# Reading the interface between a minibinder and an addiction module antitoxin

The starting design is a 76-residue helical minibinder that finds no convincing placement on its target, a bacterial protein annotated as an addiction module antitoxin. Every structure and binding effect here is inferred by computation rather than observed.

Target sequence: MSHKVELTPKAEKYLKSMPKKFARQIIGKLELLGENPRPRGCKKIKADKERFRIHSGNYRIIYEVRDNVLLVLVIRIDHRQGVYKRHIRSIT

Starting design: SKKKKKILKKYKDKIEKAKLDEIIKLIKESFEELKKVASKKSKEKVVDFYEDLMVPAEKGGTNAILIFFKLMIKSQ

Structure prediction before any mutation:
Amino acid sequence: MSHKVELTPKAEKYLKSMPKKFARQIIGKLELLGENPRPRGCKKIKADKERFRIHSGNYRIIYEVRDNVLLVLVIRIDHRQGVYKRHIRSIT
Amino acid sequence: SKKKKKILKKYKDKIEKAKLDEIIKLIKESFEELKKVASKKSKEKVVDFYEDLMVPAEKGGTNAILIFFKLMIKSQ
């Protein structure tokens, strides 16, 4: 059973602001959420809202599952370490 | 262009009403219409849009295609 995946405006804005390589990786994970909304590695963070967290590299994806309408709603995407550009500068 | 924006709005409205299994077909149709109205210098952008959106998303499935399409419309 396949769920439709939708994003909040906040999550959409964040995807548009990141490098396309990482955006493609995240969207691939979101596709898999449509097929299986509760994959291995997901962590439930609010039981009464069916809210979960997965990761894609250094990015965290926060989403809700609404099985009654076959919907995965992506609430927010953020960076696990918070400052992506600062880490790049430290390496070089 | 006015023609490009009209095509994108038409297909956005159709896709919002379509069942999941029809969405890929509609996006491919929108690509063909956009190619027809593209000027010579904008045609490469239409092809790049399709290559950036459709080729990787076809292996990822319909939700991936939808998300890429919505992001690309809003960036126009």
């Amino acid at each position: 059973m396949s769920h439709k995946v939708e994003l909040t405006p906040k999550a959409e804005k964040y995807l548009k602001s990141m490098p396309k390589k990482f955006a493609r990786q995240i969207i691939g994970k979101l596709e898999l959420l449509g097929e299986n909304p509760r994959p291995r590695g997901c962590k439930k963070i609010k039981a009464d809202k069916e809210r979960f967290r997965i990761h894609s590299g250094n990015y965290r994806i926060i989403y809700e599952v609404r099985d009654n309408v076959l919907l995965v709603l992506v609430i927010r995407i953020d960076h696990r370490q918070g400052v992506y550009k600062r880490h790049i500068r430290s390496i070089t | 262009s006015k023609k490009k924006k009209k095509i994108l709005k038409k297909y956005k409205d159709k896709i919002e009403k379509a069942k999941l299994d029809e969405i890929i077909k509609l996006i491919k149709e929108s690509f063909e219409e956009l190619k027809k109205v593209a000027s010579k210098k904008s045609k490469e952008k239409v092809v790049d849009f399709y290559e950036d959106l459709m080729v990787p998303a076809e292996k990822g499935g319909t939700n991936a295609i939808l998300i890429f399409f919505k992001l690309m419309i809003k960036s126009q």

Each candidate is compared with the template, the best design so far. Edits always refer to binder residues.

## The target's N-terminal strand and nearby helix

What is the binding outcome of Glu16Arg + Leu66Tyr?

Prediction: an improvement, and the candidate becomes the template. The binder now has a defined pose. Arg16, in its first helix, makes a backbone hydrogen bond to target Lys4. Tyr66, in its fourth, lies against target Lys4 and Glu6 and hydrogen-bonds to Glu6, which a leucine side chain cannot do. Either edit could be responsible.

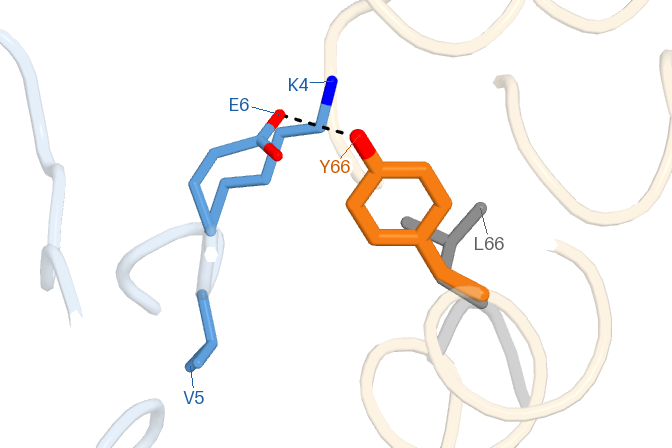
Leu66Tyr beside target Lys4, Val5 and Glu6, with the old side chain gray, the new one orange and target residues blue. The close-ups each come from a single predicted structure, whose polar contacts are dashed; only those that persist from model to model count as bonds in the text.

Imagine a version that differs from the template only by Lys17Arg. How would its affinity compare?

Prediction: roughly unchanged, so the template stays. Both positive side chains only graze target Lys4, which probably leaves arginine little to exploit. Elsewhere, binder Phe68 stops packing against target Arg24, at no evident cost.

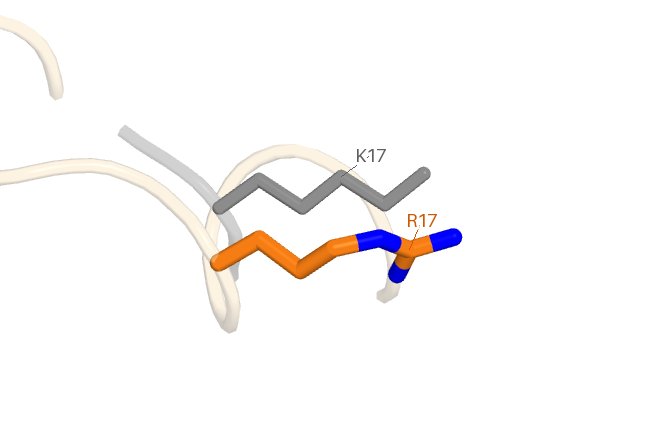
Lys17Arg, with no target residue close enough to draw.

Suppose you are considering ordering Tyr66Phe + Lys74Ala. Does it bind better or worse?

Prediction: much worse, and the edits are dropped. No reliable pose remains. Phenylalanine lacks the hydroxyl that can bond to target Glu6, while alanine removes the fourth helix's salt bridge from Lys74 to target Glu12. Two polar links go together, so their costs cannot be separated.

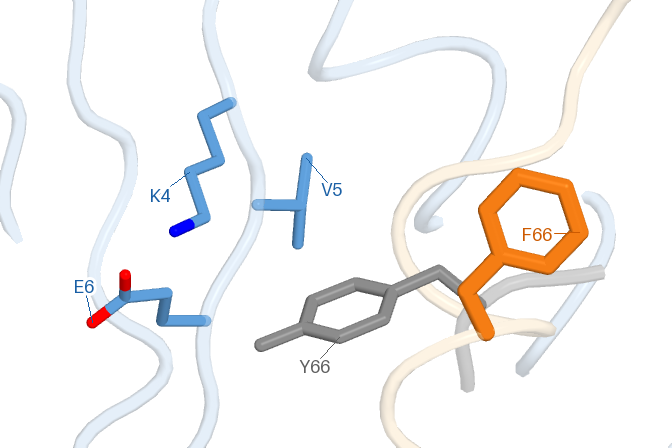
Tyr66Phe beside target Lys4, Val5 and Glu6.

What does Ile23Leu do to binding?

Prediction: a large improvement, giving a new template. Ile23, in the second helix, only brushes target Lys4, and Leu23 has no consistent target contact. Binder Ile15 and Ala18 give up backbone hydrogen bonds to target Lys4, and binder Leu20 leaves target Ser2. Meanwhile, binder Arg16 hydrogen-bonds to the backbone of target Val5 and packs against target Lys4 despite their like charges. Leucine suits helices better than isoleucine and may reseat this part of the binder, so the benefit is probably indirect.

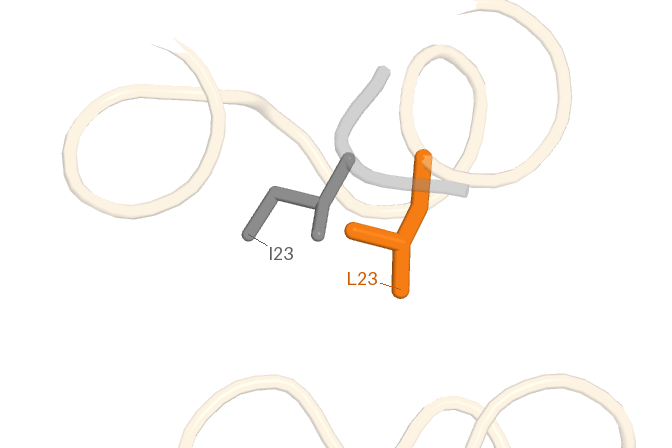
Ile23Leu, with the old binder laid onto the new pose and no target residue near enough to draw.

## The binder's fourth helix and the loop before it

If the template carried Lys4Ile + Phe68Tyr, how would its affinity compare?

Prediction: higher, and both edits are carried forward. Binder position 4 makes no lasting target contact before or after. In the fourth helix, Phe68 rests on target Arg24 and Ile27, whereas Tyr68 rests on Ile27 alone. An aromatic ring suits that nonpolar side chain, but the contacts do not explain the gain.

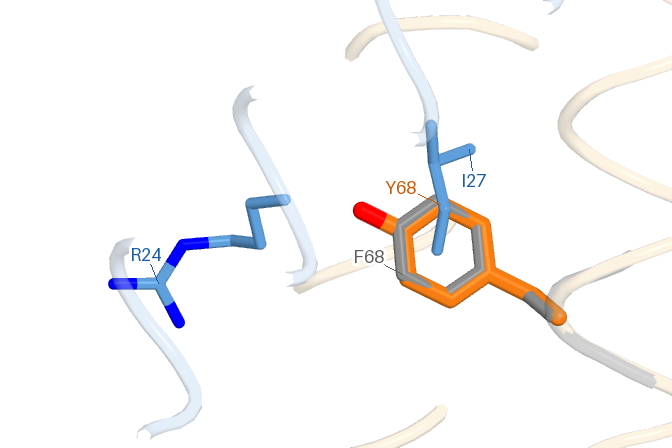
Phe68Tyr beside target Arg24 and Ile27.

Would an order of Tyr66Leu + Lys74Leu bring a better or a worse binder?

Prediction: a far worse one, so the template stands. The binder no longer settles on the target. In the template, Tyr66 packs and hydrogen-bonds with target Glu6, while Lys74 lies along target Glu12, Lys13 and Lys16 and forms a salt bridge with Glu12. Leucine can replace neither polar interaction.

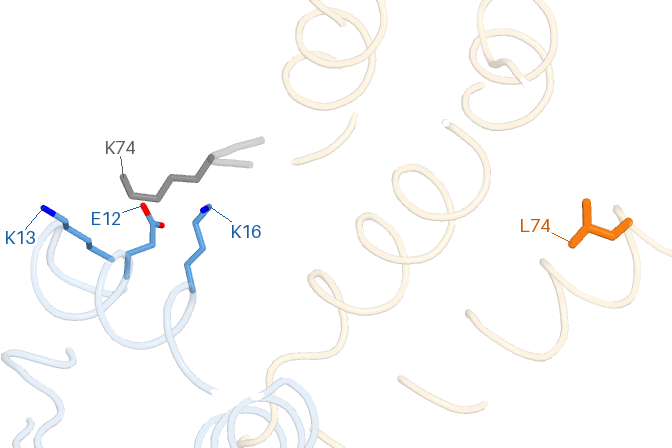
Lys74Leu laid onto the template's pose, beside target Glu12, Lys13 and Lys16.

What is the outcome for binding of Asp48His + Lys70Arg?

Prediction: an improvement, and this becomes the template. Asp48, in the third helix, skims target Lys20, while His48 has no regular partner. Arg70 keeps the packing and salt bridge that Lys70 makes with target Glu12. Its broad guanidinium group may fit the carboxylate better, though neither edit is tested alone.

Binder Asp52 loses a salt bridge to target Lys20, and binder Tyr66 loses its hold on target Glu6. Those contacts therefore seem dispensable in this design.

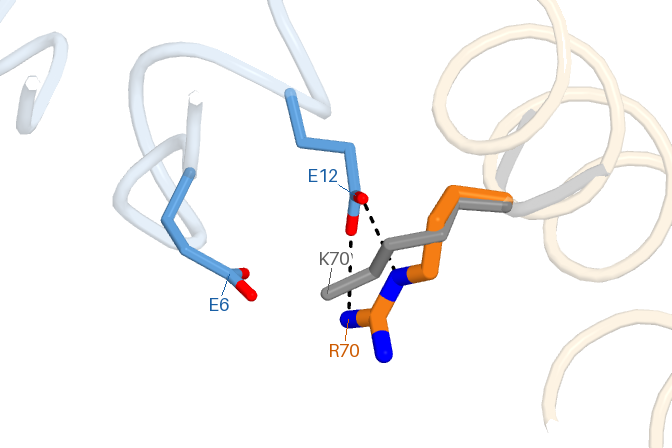
Lys70Arg beside target Glu6 and Glu12.

Picture the template with Gly61Asn + Arg70Lys. Where would its affinity fall?

Prediction: far lower, and neither edit is kept. The model offers no dependable pose. Gly61 sits in the loop before the fourth helix, just touching target Glu31. Lysine at 70 has already formed the bridge to target Glu12 in earlier templates, so suspicion falls on the loop, although this pair cannot settle the matter.

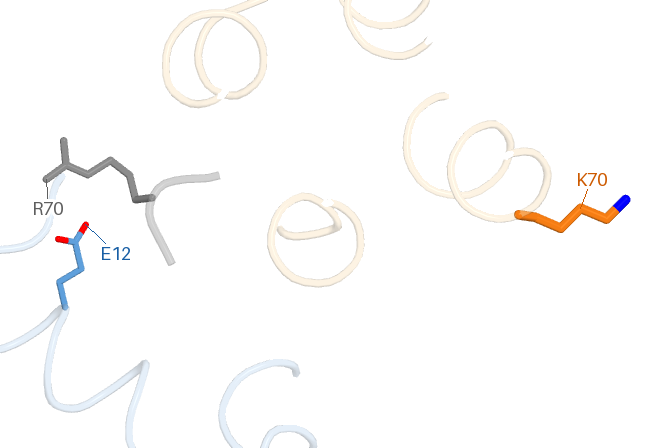
Arg70Lys laid onto the template's pose, beside target Glu12.

If you ordered Val55Asn + Gly61Asn, would binding improve or drop?

Prediction: it drops sharply, and the template stays. Position 55, in the third helix, has no steady partner on the target with either residue. Asn61 presses against target Glu31, which glycine only grazes, and binder Tyr66 and Arg70 gain a hydrogen bond and a salt bridge, respectively, to target Glu6. The added contacts do not explain the decline, which might reflect a disturbed loop or helix.

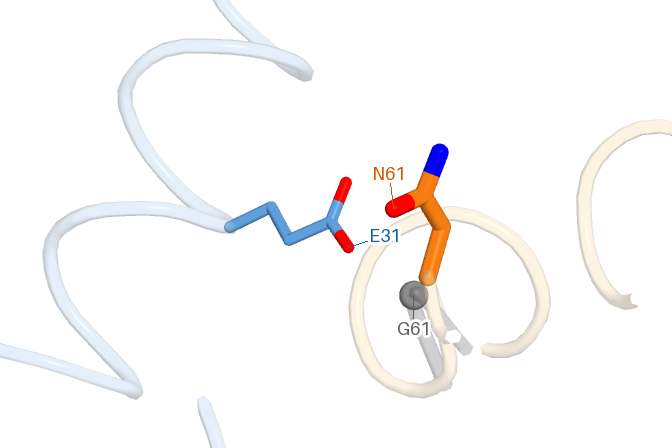
Gly61Asn beside target Glu31.

How does binding respond to Ile65Val + Lys74Leu?

Prediction: with a large reduction, so the candidate is set aside. Position 65, in the fourth helix, makes no sustained target contact either way. Leu74 keeps none of lysine's contacts with target Glu12, Lys13 and Lys16, and binder Asp52 loses its salt bridge to target Arg24. The missing charge at 74 is a plausible cause.

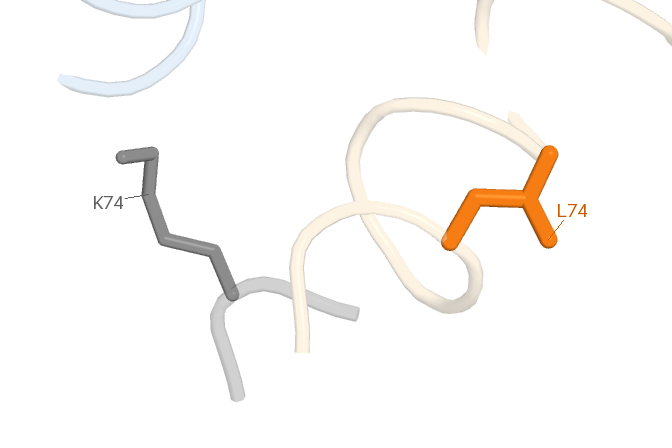
Lys74Leu, with the old binder laid onto the new pose and no target residue within drawing distance.

Imagine instead Ile27Val + Lys74Leu. How would affinity compare with the template's?

Prediction: much lower, and the template is retained. No trustworthy pose emerges. Binder Ile27, in the second helix, has no regular target contact to lose, whereas Lys74 has its bridge to target Glu12. That points toward position 74, though the smaller valine could also loosen the binder's fold.

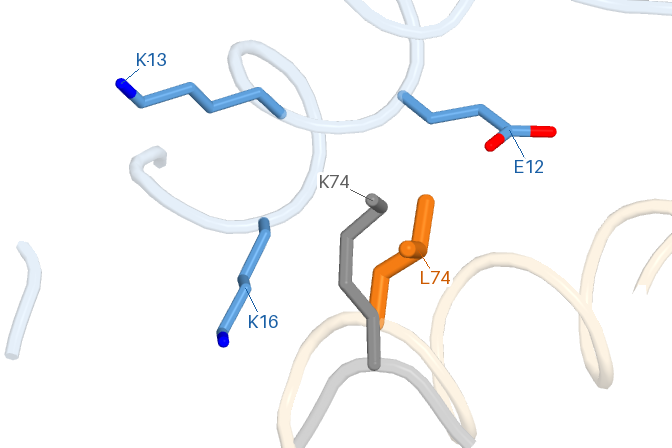
Lys74Leu beside target Glu12, Lys13 and Lys16.

Is Lys74Leu by itself a better or worse choice to order?

Prediction: far worse, and it is not adopted. This edit alone abolishes the defined pose, so it could account for the declines of the pairs containing it. Lysine apparently does two jobs: its long chain lies along the target helix at Glu12, Lys13 and Lys16, and its charged tip pairs with Glu12. Leucine is shorter and uncharged.

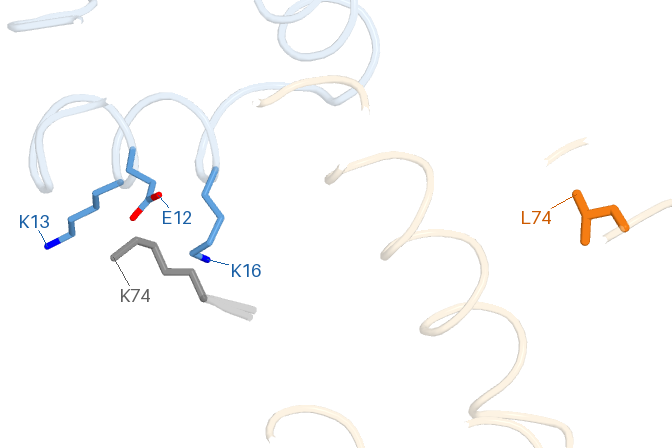
Lys74Leu laid onto the template's pose, next to target Glu12, Lys13 and Lys16.

What is the binding outcome of Gly61Asn alone?

Prediction: a large reduction, leaving the template in place. The binder's placement becomes uncertain, although Gly61 has only a glancing contact with target Glu31. The loop may need glycine's backbone freedom or small size to position the fourth helix. This fits both earlier pairs containing Asn61, and leaves the effects of their other edits unknown.

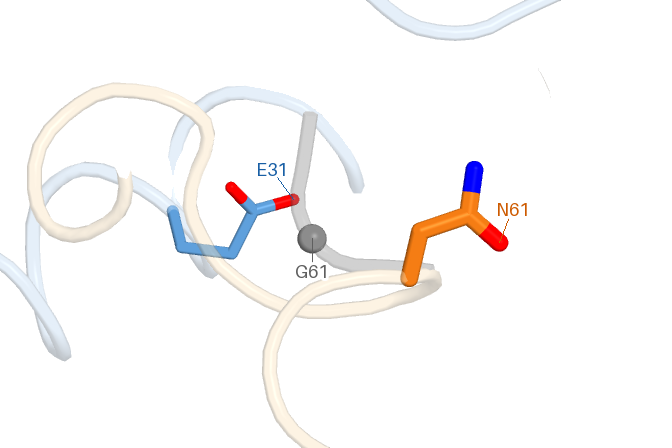
Gly61Asn laid onto the template's pose, beside target Glu31.

## The third helix and the target's helical face

Consider a version differing only by Asp52Pro. How would its affinity compare?

Prediction: far lower, so Asp52 stays. Aspartate forms a salt bridge with target Arg24, which proline scarcely reaches. Binder Tyr68 now packs on that arginine, and binder Arg16 no longer has its charge close to target Lys4, but these shifts do not compensate. Proline removes the negative charge and may also kink the third helix.

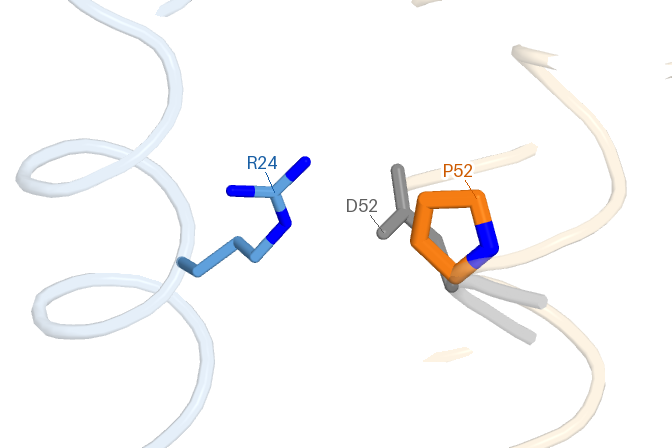
Asp52Pro beside target Arg24.

Should you expect better or worse binding from an order of Ile67Met + Lys74Tyr?

Prediction: much worse, and both edits are discarded. The model cannot place this binder with confidence. Ile67, in the fourth helix, fits against a hydrophobic patch of target Leu7, Ile27 and Leu30, which flexible methionine might fill less snugly. Tyrosine, however, also removes the charge that pairs with target Glu12, so methionine cannot be judged separately.

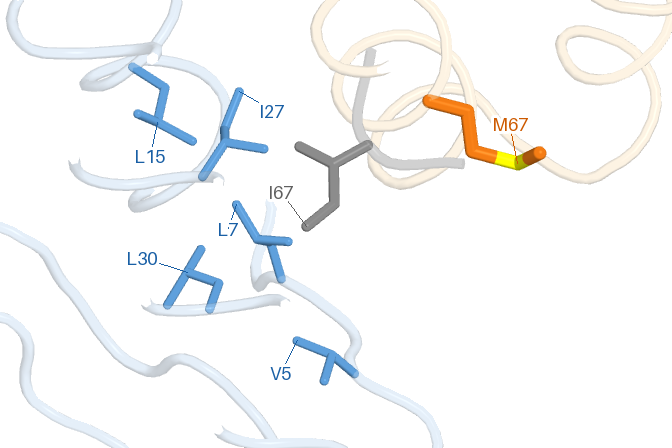
Ile67Met among target Val5, Leu7, Leu15, Ile27 and Leu30.

What happens to binding with His48Glu + Glu58Lys?

Prediction: no meaningful shift, and the template is unchanged. Both positions lie in the third helix. Glu48 gains packing and a salt bridge with target Lys20 that histidine lacks, while position 58 has no stable target contact with either charge. The new bridge may be worth little in competition with water, or the other edit may offset it.

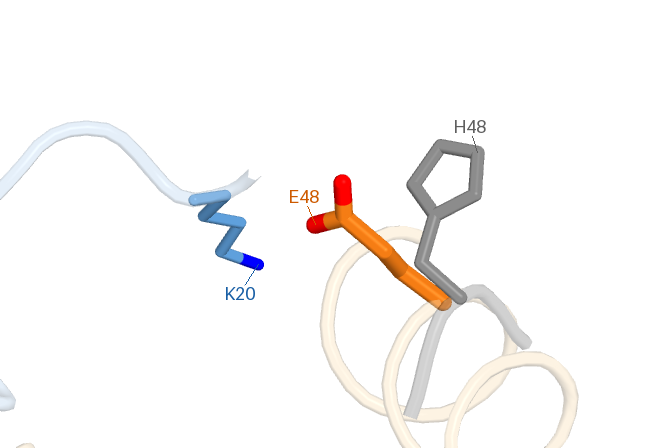
His48Glu beside target Lys20.

## What this target wants

The best design overall carries Lys4Ile + Glu16Arg + Ile23Leu + Asp48His + Leu66Tyr + Phe68Tyr + Lys70Arg. It has a confidently modelled interface and is predicted to bind far better than the start.

Final design: SKKIKKILKKYKDKIRKAKLDELIKLIKESFEELKKVASKKSKEKVVHFYEDLMVPAEKGGTNAIYIYFRLMIKSQ

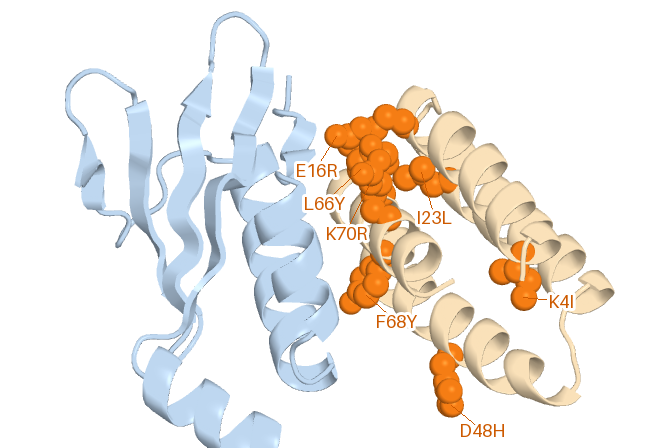
The whole final complex, with the target pale blue, the binder pale orange and side chains that differ from the start as orange spheres.

The predictions favor a fourth helix with a nonpolar center and polar ends. Binder Ile67 covers target Leu7, Ile27 and Leu30, aromatic Tyr68 rests on target Ile27, and Leu71 meets target Leu15 and Lys16. At one end, binder Asn63 hydrogen-bonds to the backbone of target His3 and Val5, and both Asn63 and Ala64 make backbone hydrogen bonds to target Glu31. Positions 63, 64 and 71 are never edited, so their support comes from modelled contacts only. At the other end, long, positive side chains at binder positions 70 and 74 pair with target Glu12.

On the flanks, the predictions favor an acidic binder residue at 52 facing target Arg24, and arginine at 16 reaching target Glu6 and the Val5 backbone. They also favor leucine at binder position 23 and glycine at 61, probably for shaping the binder itself.

The changes to avoid, by these predictions, are uncharged residues at 74, asparagine at 61 and proline at 52. Extra contacts with target Glu6 or Lys20 do not in themselves promise stronger predicted binding.